# Mutations in a nanobody against ferrous iron transport protein A

Target, ferrous iron transport protein A from Eggerthellaceae: MVLTTVQSGKDYIIHAVTGEGDTRLHLGSMGFVPGTKLSVVSRLGGNLIVSVKGSRVALDEKLAKCVMV

Starting nanobody, numbered sequentially along the chain: EVQLVESGGGLVKPGGSLRLSCAASGFTFSNYSMAWFRQAPGKEREFVSAINILGRTYYADSVKGRFTISRDNAKNSLYLQMNSLRAEDTAVYYCAAARILGTSQSIPELFEYWGQGTLVTVSS

Predicted structure:
């Protein structure tokens, strides 16, 4: 399922990350890689606030659609 | 500890220019989106400009064409060149840092770290 559709506050495991070029690399550098656990902490102004590897990262909807759980 | 220290504020006449700087320390600067926000007395803090980790820039409509944001990752510094200043640009300008991936750089609640601000006064 796409990250934008998950329930907030629940843990998920990343299955795949799509996207192009440097965007995919930067997702990976922030911990968005297959096998990593994450949760959506909140949604704010079209952003998902995601807890991943103990860090808080804000993703816009387009980038969040690149994360498959 | 994280520090963001703004400088370059001052008094300037309408139509004038100022260049703001923000010196960052205590975090990996190149991994953070950086932004300028401003707050005039009695008003809510508002977005001015941002530059993401890929160098893409964002501007509030009110400053487009007059302000230019830039960053120097080697110097851990963020800059704002402000031209054609107007009275309504009078505010305390804040440097802010966050881990944001994407285009949504204008929401102050997304920003983890903030400077103490530098005052810009535009007055005849």
């Amino acid at each position: 399922m796409v990250l934008t559709t998950v329930q907030s506050g629940k843990d998920y495991i990343i299955h795949a990350v799509t996207g192009e070029g440097d965007t995919r690399l930067h997702l990976g550098s922030m911990g968005f890689v297959p096998g990593t656990k994450l949760s959506v902490v909140s949604r704010l102004g079209g952003n998902l606030i995601v807890s991943v590897k103990g860090s808080r990262v804000a993703l816009d909807e387009k980038l969040a659609k690149c994360v498959m759980v | 500890e994280v520090q963001l220290v703004e400088s370059g504020g001052g008094l300037v006449k309408p139509g004038g220019s100022l260049r703001l700087s923000c010196a960052a320390s205590g975090f990996t600067f190149s991994n953070y989106s950086m932004a300028w926000f401003r707050q005039a007395p009695g008003k809510e803090r508002e977005f001015v400009s941002a530059i993401n980790i890929l160098g893409r820039t964002y501007y509030a409509d009110s400053v487009k064409g007059r302000f230019t944001i830039s960053r120097d990752n080697a110097k851990n510094s963020l800059y704002l060149q402000m031209n054609s200043l107007r009275a309504e640009d009078t505010a305390v300008y804040y440097c802010a840092a966050a881990r944001i991936l994407g285009t949504s750089q204008s929401i102050p609640e997304l920003f983890e770290y903030w400077g103490q601000g530098t005052l810009v006064t535009v007055s005849s």

All structures and binding outcomes are computed predictions, not measurements.

1. L101P with G102F, in the binder's CDR3, is flagged as a possible affinity loss against the starting design. Neither sequence can be placed reliably on the target, so no contacts explain the difference. The starting design remains the running best.

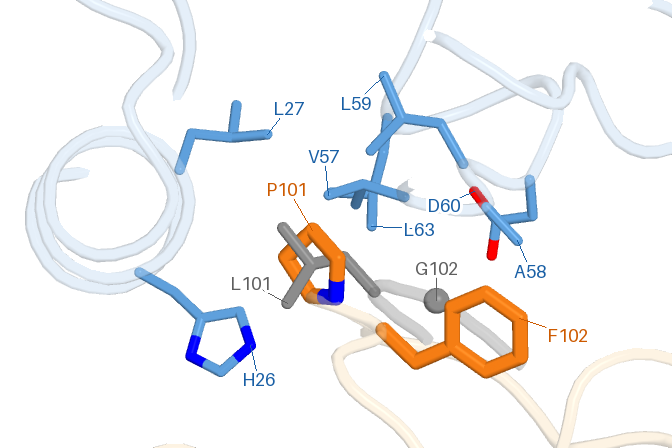
L101P and G102F (old side chains gray, new ones orange) with target H26, L27, V57, A58, L59, D60 and L63 (blue). Each close-up shows one of several predicted models, with close polar atoms joined by dashes; the text follows the consensus of the predictions, so the two can differ.

2. I53D in CDR2 with T103S in CDR3 is predicted to strengthen binding greatly. The binder now adopts a defined pose: D53 hydrogen-bonds to target H26 and rests against M30, both helical residues, while S103 grazes target D60. Aspartate offers histidine a polar partner that isoleucine cannot, although the two mutations' effects cannot be separated. Both are carried forward.

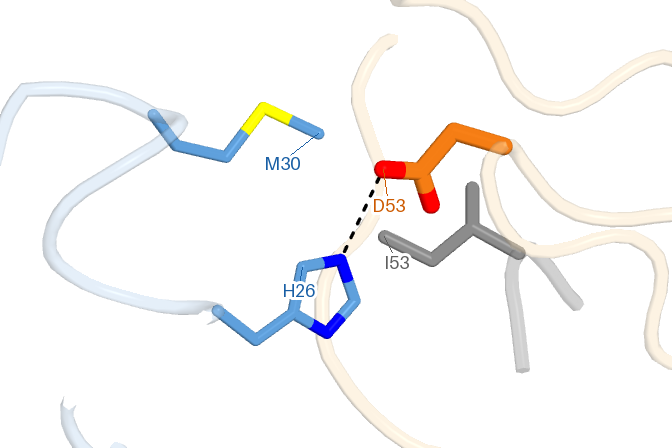
I53D with target H26 and M30.

3. Relative to the running best, F111Y in CDR3 makes the nanobody a better predicted binder. Neither ring holds a steady target contact, but the backbone of binder S103 gains a hydrogen bond to target D60. The added hydroxyl may act indirectly, through the loop's conformation. F111Y is kept.

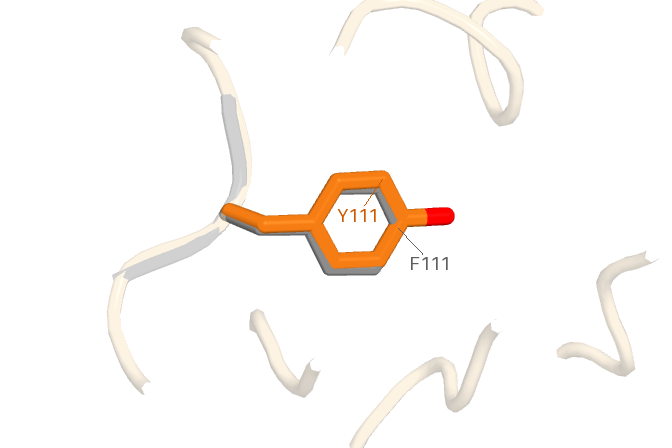
F111Y, with no target residue near enough to draw.

4. D53E makes predicted binding weaker. Glutamate still lies against target M30 but loses the hydrogen bond and packing with H26. Binder R99 and E109 gain hydrogen bonds, apparently without compensating. Since the charge is unchanged, the shorter reach of aspartate probably suits the histidine better, and D53 stays.

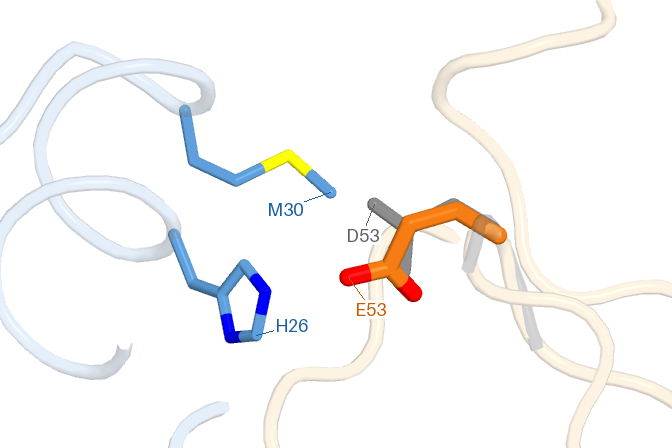
D53E with target H26 and M30.

5. The binder bearing L110F in CDR3 is predicted to outperform the running best. Phenylalanine keeps leucine's packing against target L44, N47 and A58 and its backbone hydrogen bond to R56, and also reaches L59. The ring plausibly covers these strands more fully. Several other contacts shift, including a new backbone hydrogen bond from binder E109 to target R56. L110F is carried forward.

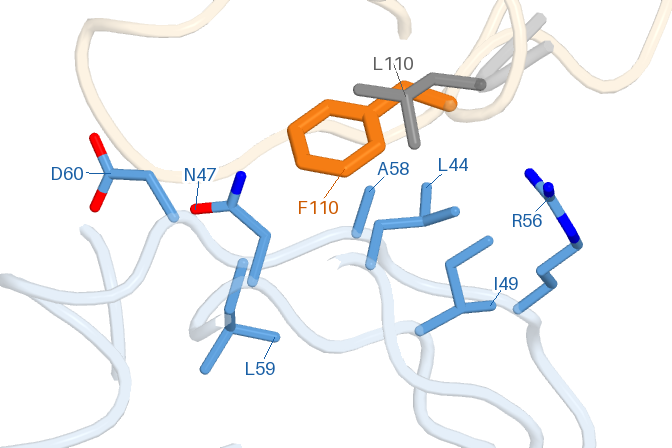
L110F with target L44, N47, I49, R56, A58, L59 and D60.

6. In models of the complex, the CDR3 variant with R99S and I100W binds far less favorably than the running best. R99 had touched target M30 and V57, hydrogen-bonded to S55 and paired backbones with A58, while I100 had only brushed the target. The variant has no reliable pose, and either the shortened side chain or the bulky indole could be responsible.

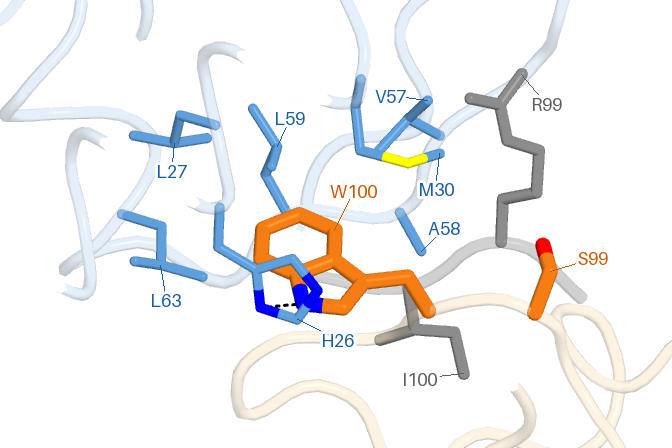
R99S and I100W with target H26, L27, M30, V57, A58, L59 and L63.

7. G102K with S104K, in CDR3, is flagged as a possible large affinity loss. In the running best, G102 skims target D60 and L63, and S104 sits against D60. Lysines might seem suited to this acidic neighbor, yet no dependable pose remains, perhaps because there is too little room for long side chains.

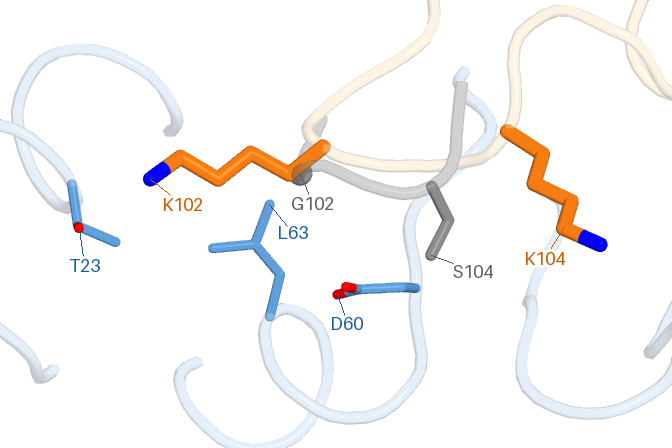
G102K and S104K with target T23, D60 and L63.

8. E112Y in CDR3 is predicted to weaken binding sharply. Tyrosine still lies against target R56 and adds a hydrogen bond to its backbone, but binder E109 and F110 both lose their backbone hydrogen bonds to that arginine. Those losses, along with the removal of a complementary negative charge, probably outweigh the new bond.

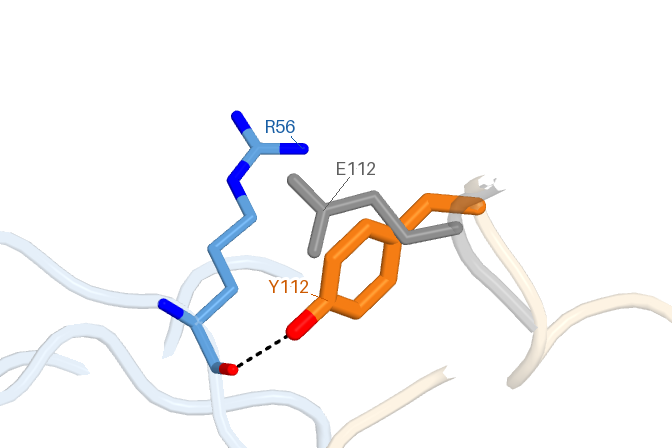
E112Y with target R56.

9. Relative to the running best, S103M makes the nanobody a much poorer predicted binder. The backbone hydrogen bond to target D60 survives, while binder S104 loses contact with D60 and binder I100 gains contact with target A58. These small shifts do not readily explain so large a drop.

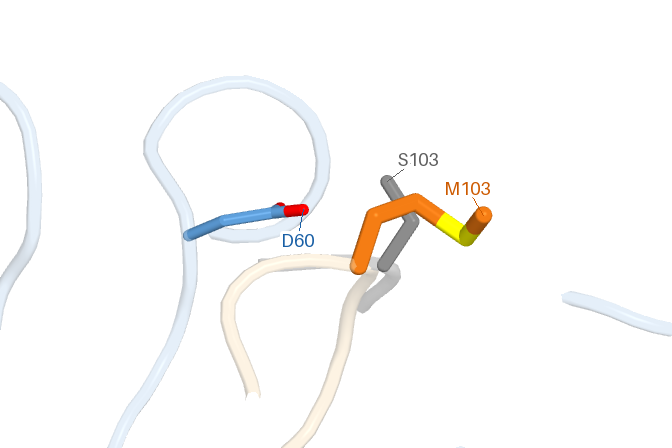
S103M with target D60.

10. R99I leaves predicted binding about the same. Isoleucine gives up the hydrogen bond to target S55 and the contact with M30, but retains V57 packing and backbone pairing with A58. Binder N31 now meets target M30. The backbone at 99 therefore seems to matter more than arginine's charged tip. The running best keeps R99.

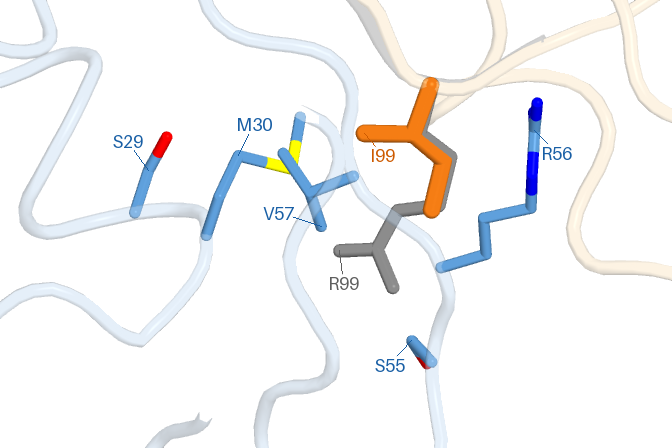
R99I with target S29, M30, S55, R56 and V57.

11. The binder bearing I100P is predicted to underperform the running best by a wide margin. Isoleucine makes only glancing contact with target H26, M30 and A58, yet proline leaves no well-defined pose. Binder residues 99 and 101 both pair with the target's backbone, and proline's constrained ring may distort the segment between them.

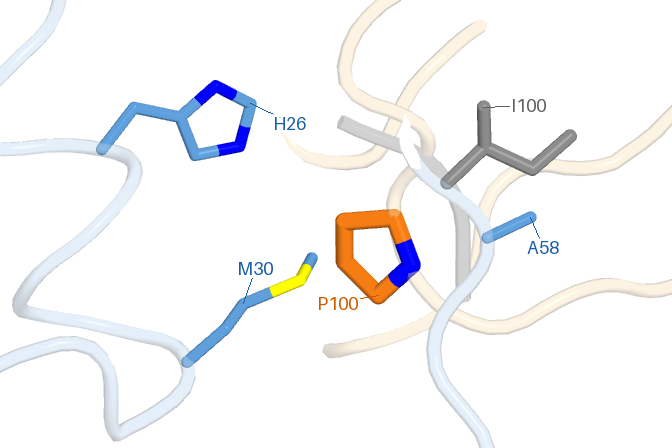
I100P laid onto the earlier design's pose, with target H26, M30 and A58.

12. In the modeled complex, the G102R variant binds much less favorably than the running best. Glycine sits lightly against target D60 and L63, whereas the arginine variant cannot be placed with confidence. As with the lysine-bearing variant 7, the position may lack space for a large side chain or need glycine's backbone freedom.

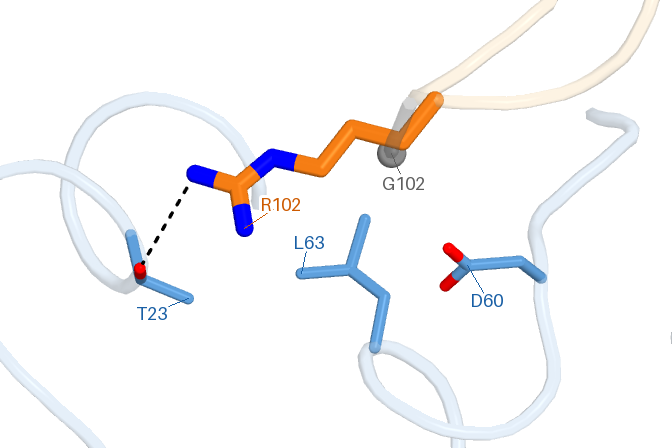
G102R with target T23, D60 and L63.

13. L101M with E109V, in CDR3, is flagged as a possible major affinity loss. L101 had nestled among target H26, L27, M30, F32, V57 and L59 while pairing backbones with A58 and D60. E109 had touched target L44 and made a backbone hydrogen bond to R56. The variant has no trustworthy pose. A poorer fit of methionine in leucine's pocket is plausible, but valine could also be the cause.

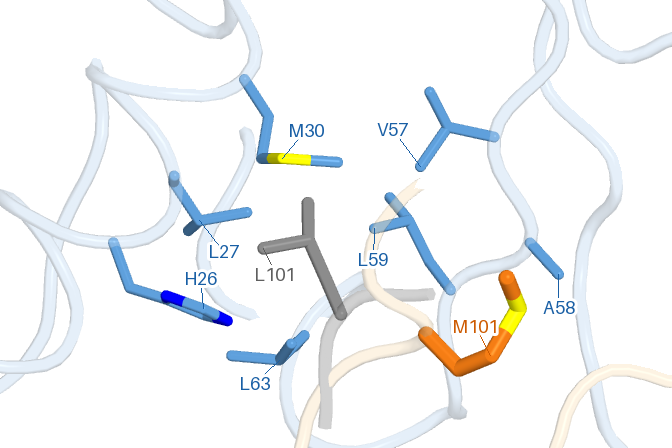
L101M with target H26, L27, M30, V57, A58, L59 and L63.

14. I100F with S103H is predicted to weaken binding substantially. F100 presses against target A58 and D60, more contact than isoleucine made, and H103 keeps the backbone hydrogen bond to target D60. Binder R99 and S104 lose their packing against target M30 and D60, respectively. Similar losses are tolerated in variant 10, so the contacts leave this result unexplained.

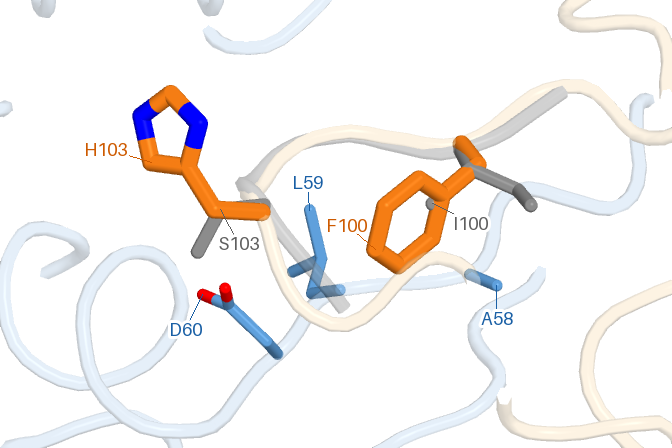
I100F and S103H with target A58, L59 and D60.

15. Relative to the running best, Y111L makes the nanobody a far poorer predicted binder. Both residues only graze target R56, but binder E109 and S104 lose their packing against target L44 and D60, respectively. Together with variant 3, this suggests that tyrosine supports the shape of CDR3.

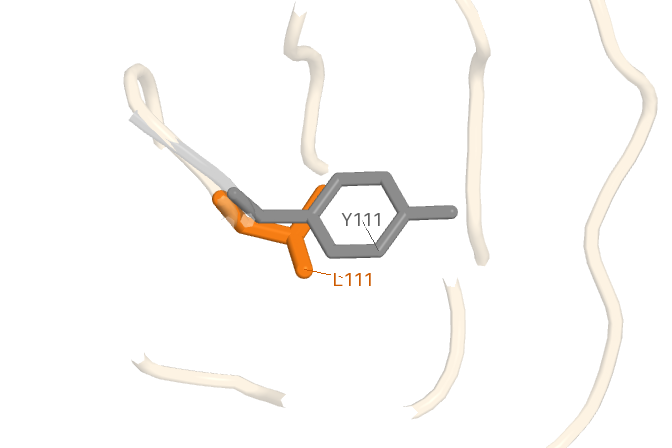
Y111L, with no target residue near enough to draw.

16. L54D in CDR2 with F110E makes predicted binding much weaker. L54 had leaned on target H26, and F110 had covered target L44, N47, A58 and L59. No reliable pose remains. Each mutation puts a charge where a nonpolar side chain was packed, which is probably costly, although their shares are unknown.

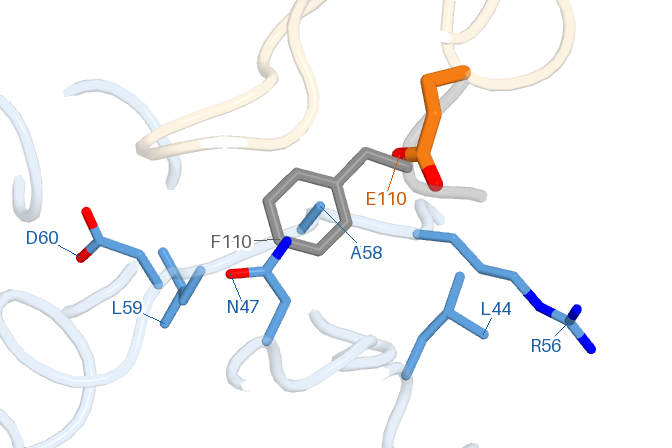
F110E with target L44, N47, R56, A58, L59 and D60.

17. The binder bearing F110W is predicted to fall far short of the running best. Tryptophan retains most of phenylalanine's contacts but trades target L59 for I49, and binder E109 loses its contact with target L44. Packing gained elsewhere does not rescue the variant. The indole may be too large to sit as phenylalanine does.

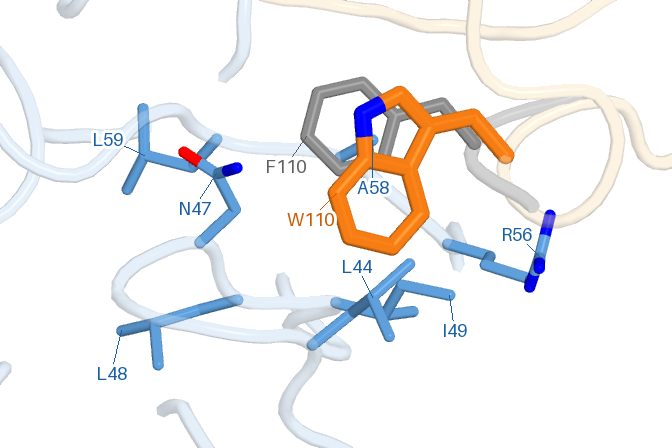
F110W with target L44, N47, L48, I49, R56, A58 and L59.

18. In models of the complex, the variant with E109G and E112D binds far less favorably than the running best. G109 only brushes target L44 and I49, and the shorter D112 scarcely reaches target R56. Binder positions 109 and 110 both lose their backbone hydrogen bonds to R56. As in variant 8, a loosened hold on this arginine is a likely cause.

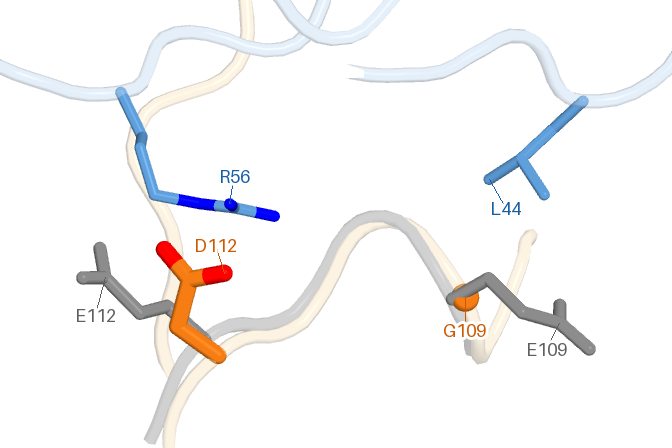
E109G and E112D with target L44 and R56.

The best design overall is variant 5, which carries I53D, T103S, L110F and F111Y and is predicted to bind far better than the starting design: EVQLVESGGGLVKPGGSLRLSCAASGFTFSNYSMAWFRQAPGKEREFVSAINDLGRTYYADSVKGRFTISRDNAKNSLYLQMNSLRAEDTAVYYCAAARILGSSQSIPEFYEYWGQGTLVTVSS

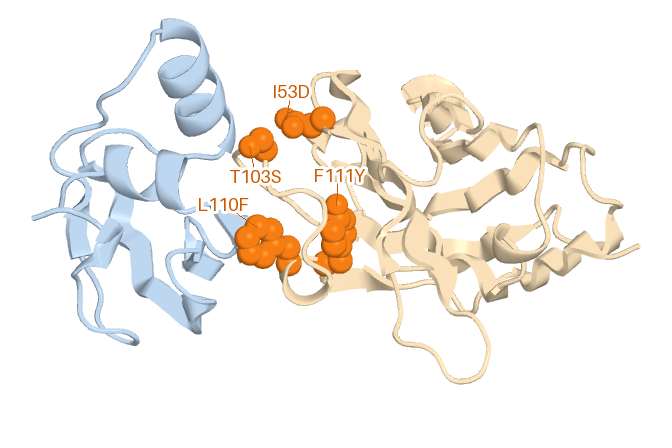
The final complex, with the target pale blue, the binder pale orange and side chains that differ from the start as orange spheres.

The predictions favor a binder whose CDR3 backbone hydrogen-bonds to target R56, A58 and D60, through positions 99, 101, 103, 109 and 110. Two hydrophobic side chains carry much of the packing: leucine at 101, between the target's helix and strand, and phenylalanine at 110, across the strands. In CDR2, aspartate at 53 and leucine at 54 engage target H26. Glutamates at 109 and 112 accompany the hold on target R56, and tyrosine is preferred at 111 despite little direct contact. Position 99 accepts arginine or isoleucine, while 102 to 104 fare best as glycine and two serines.

The predictions disfavor proline at 100, bulky residues at 102 or 103, a longer acid at 53, tryptophan at 110, leucine at 111, and changes that cost the backbone hydrogen bonds to target R56.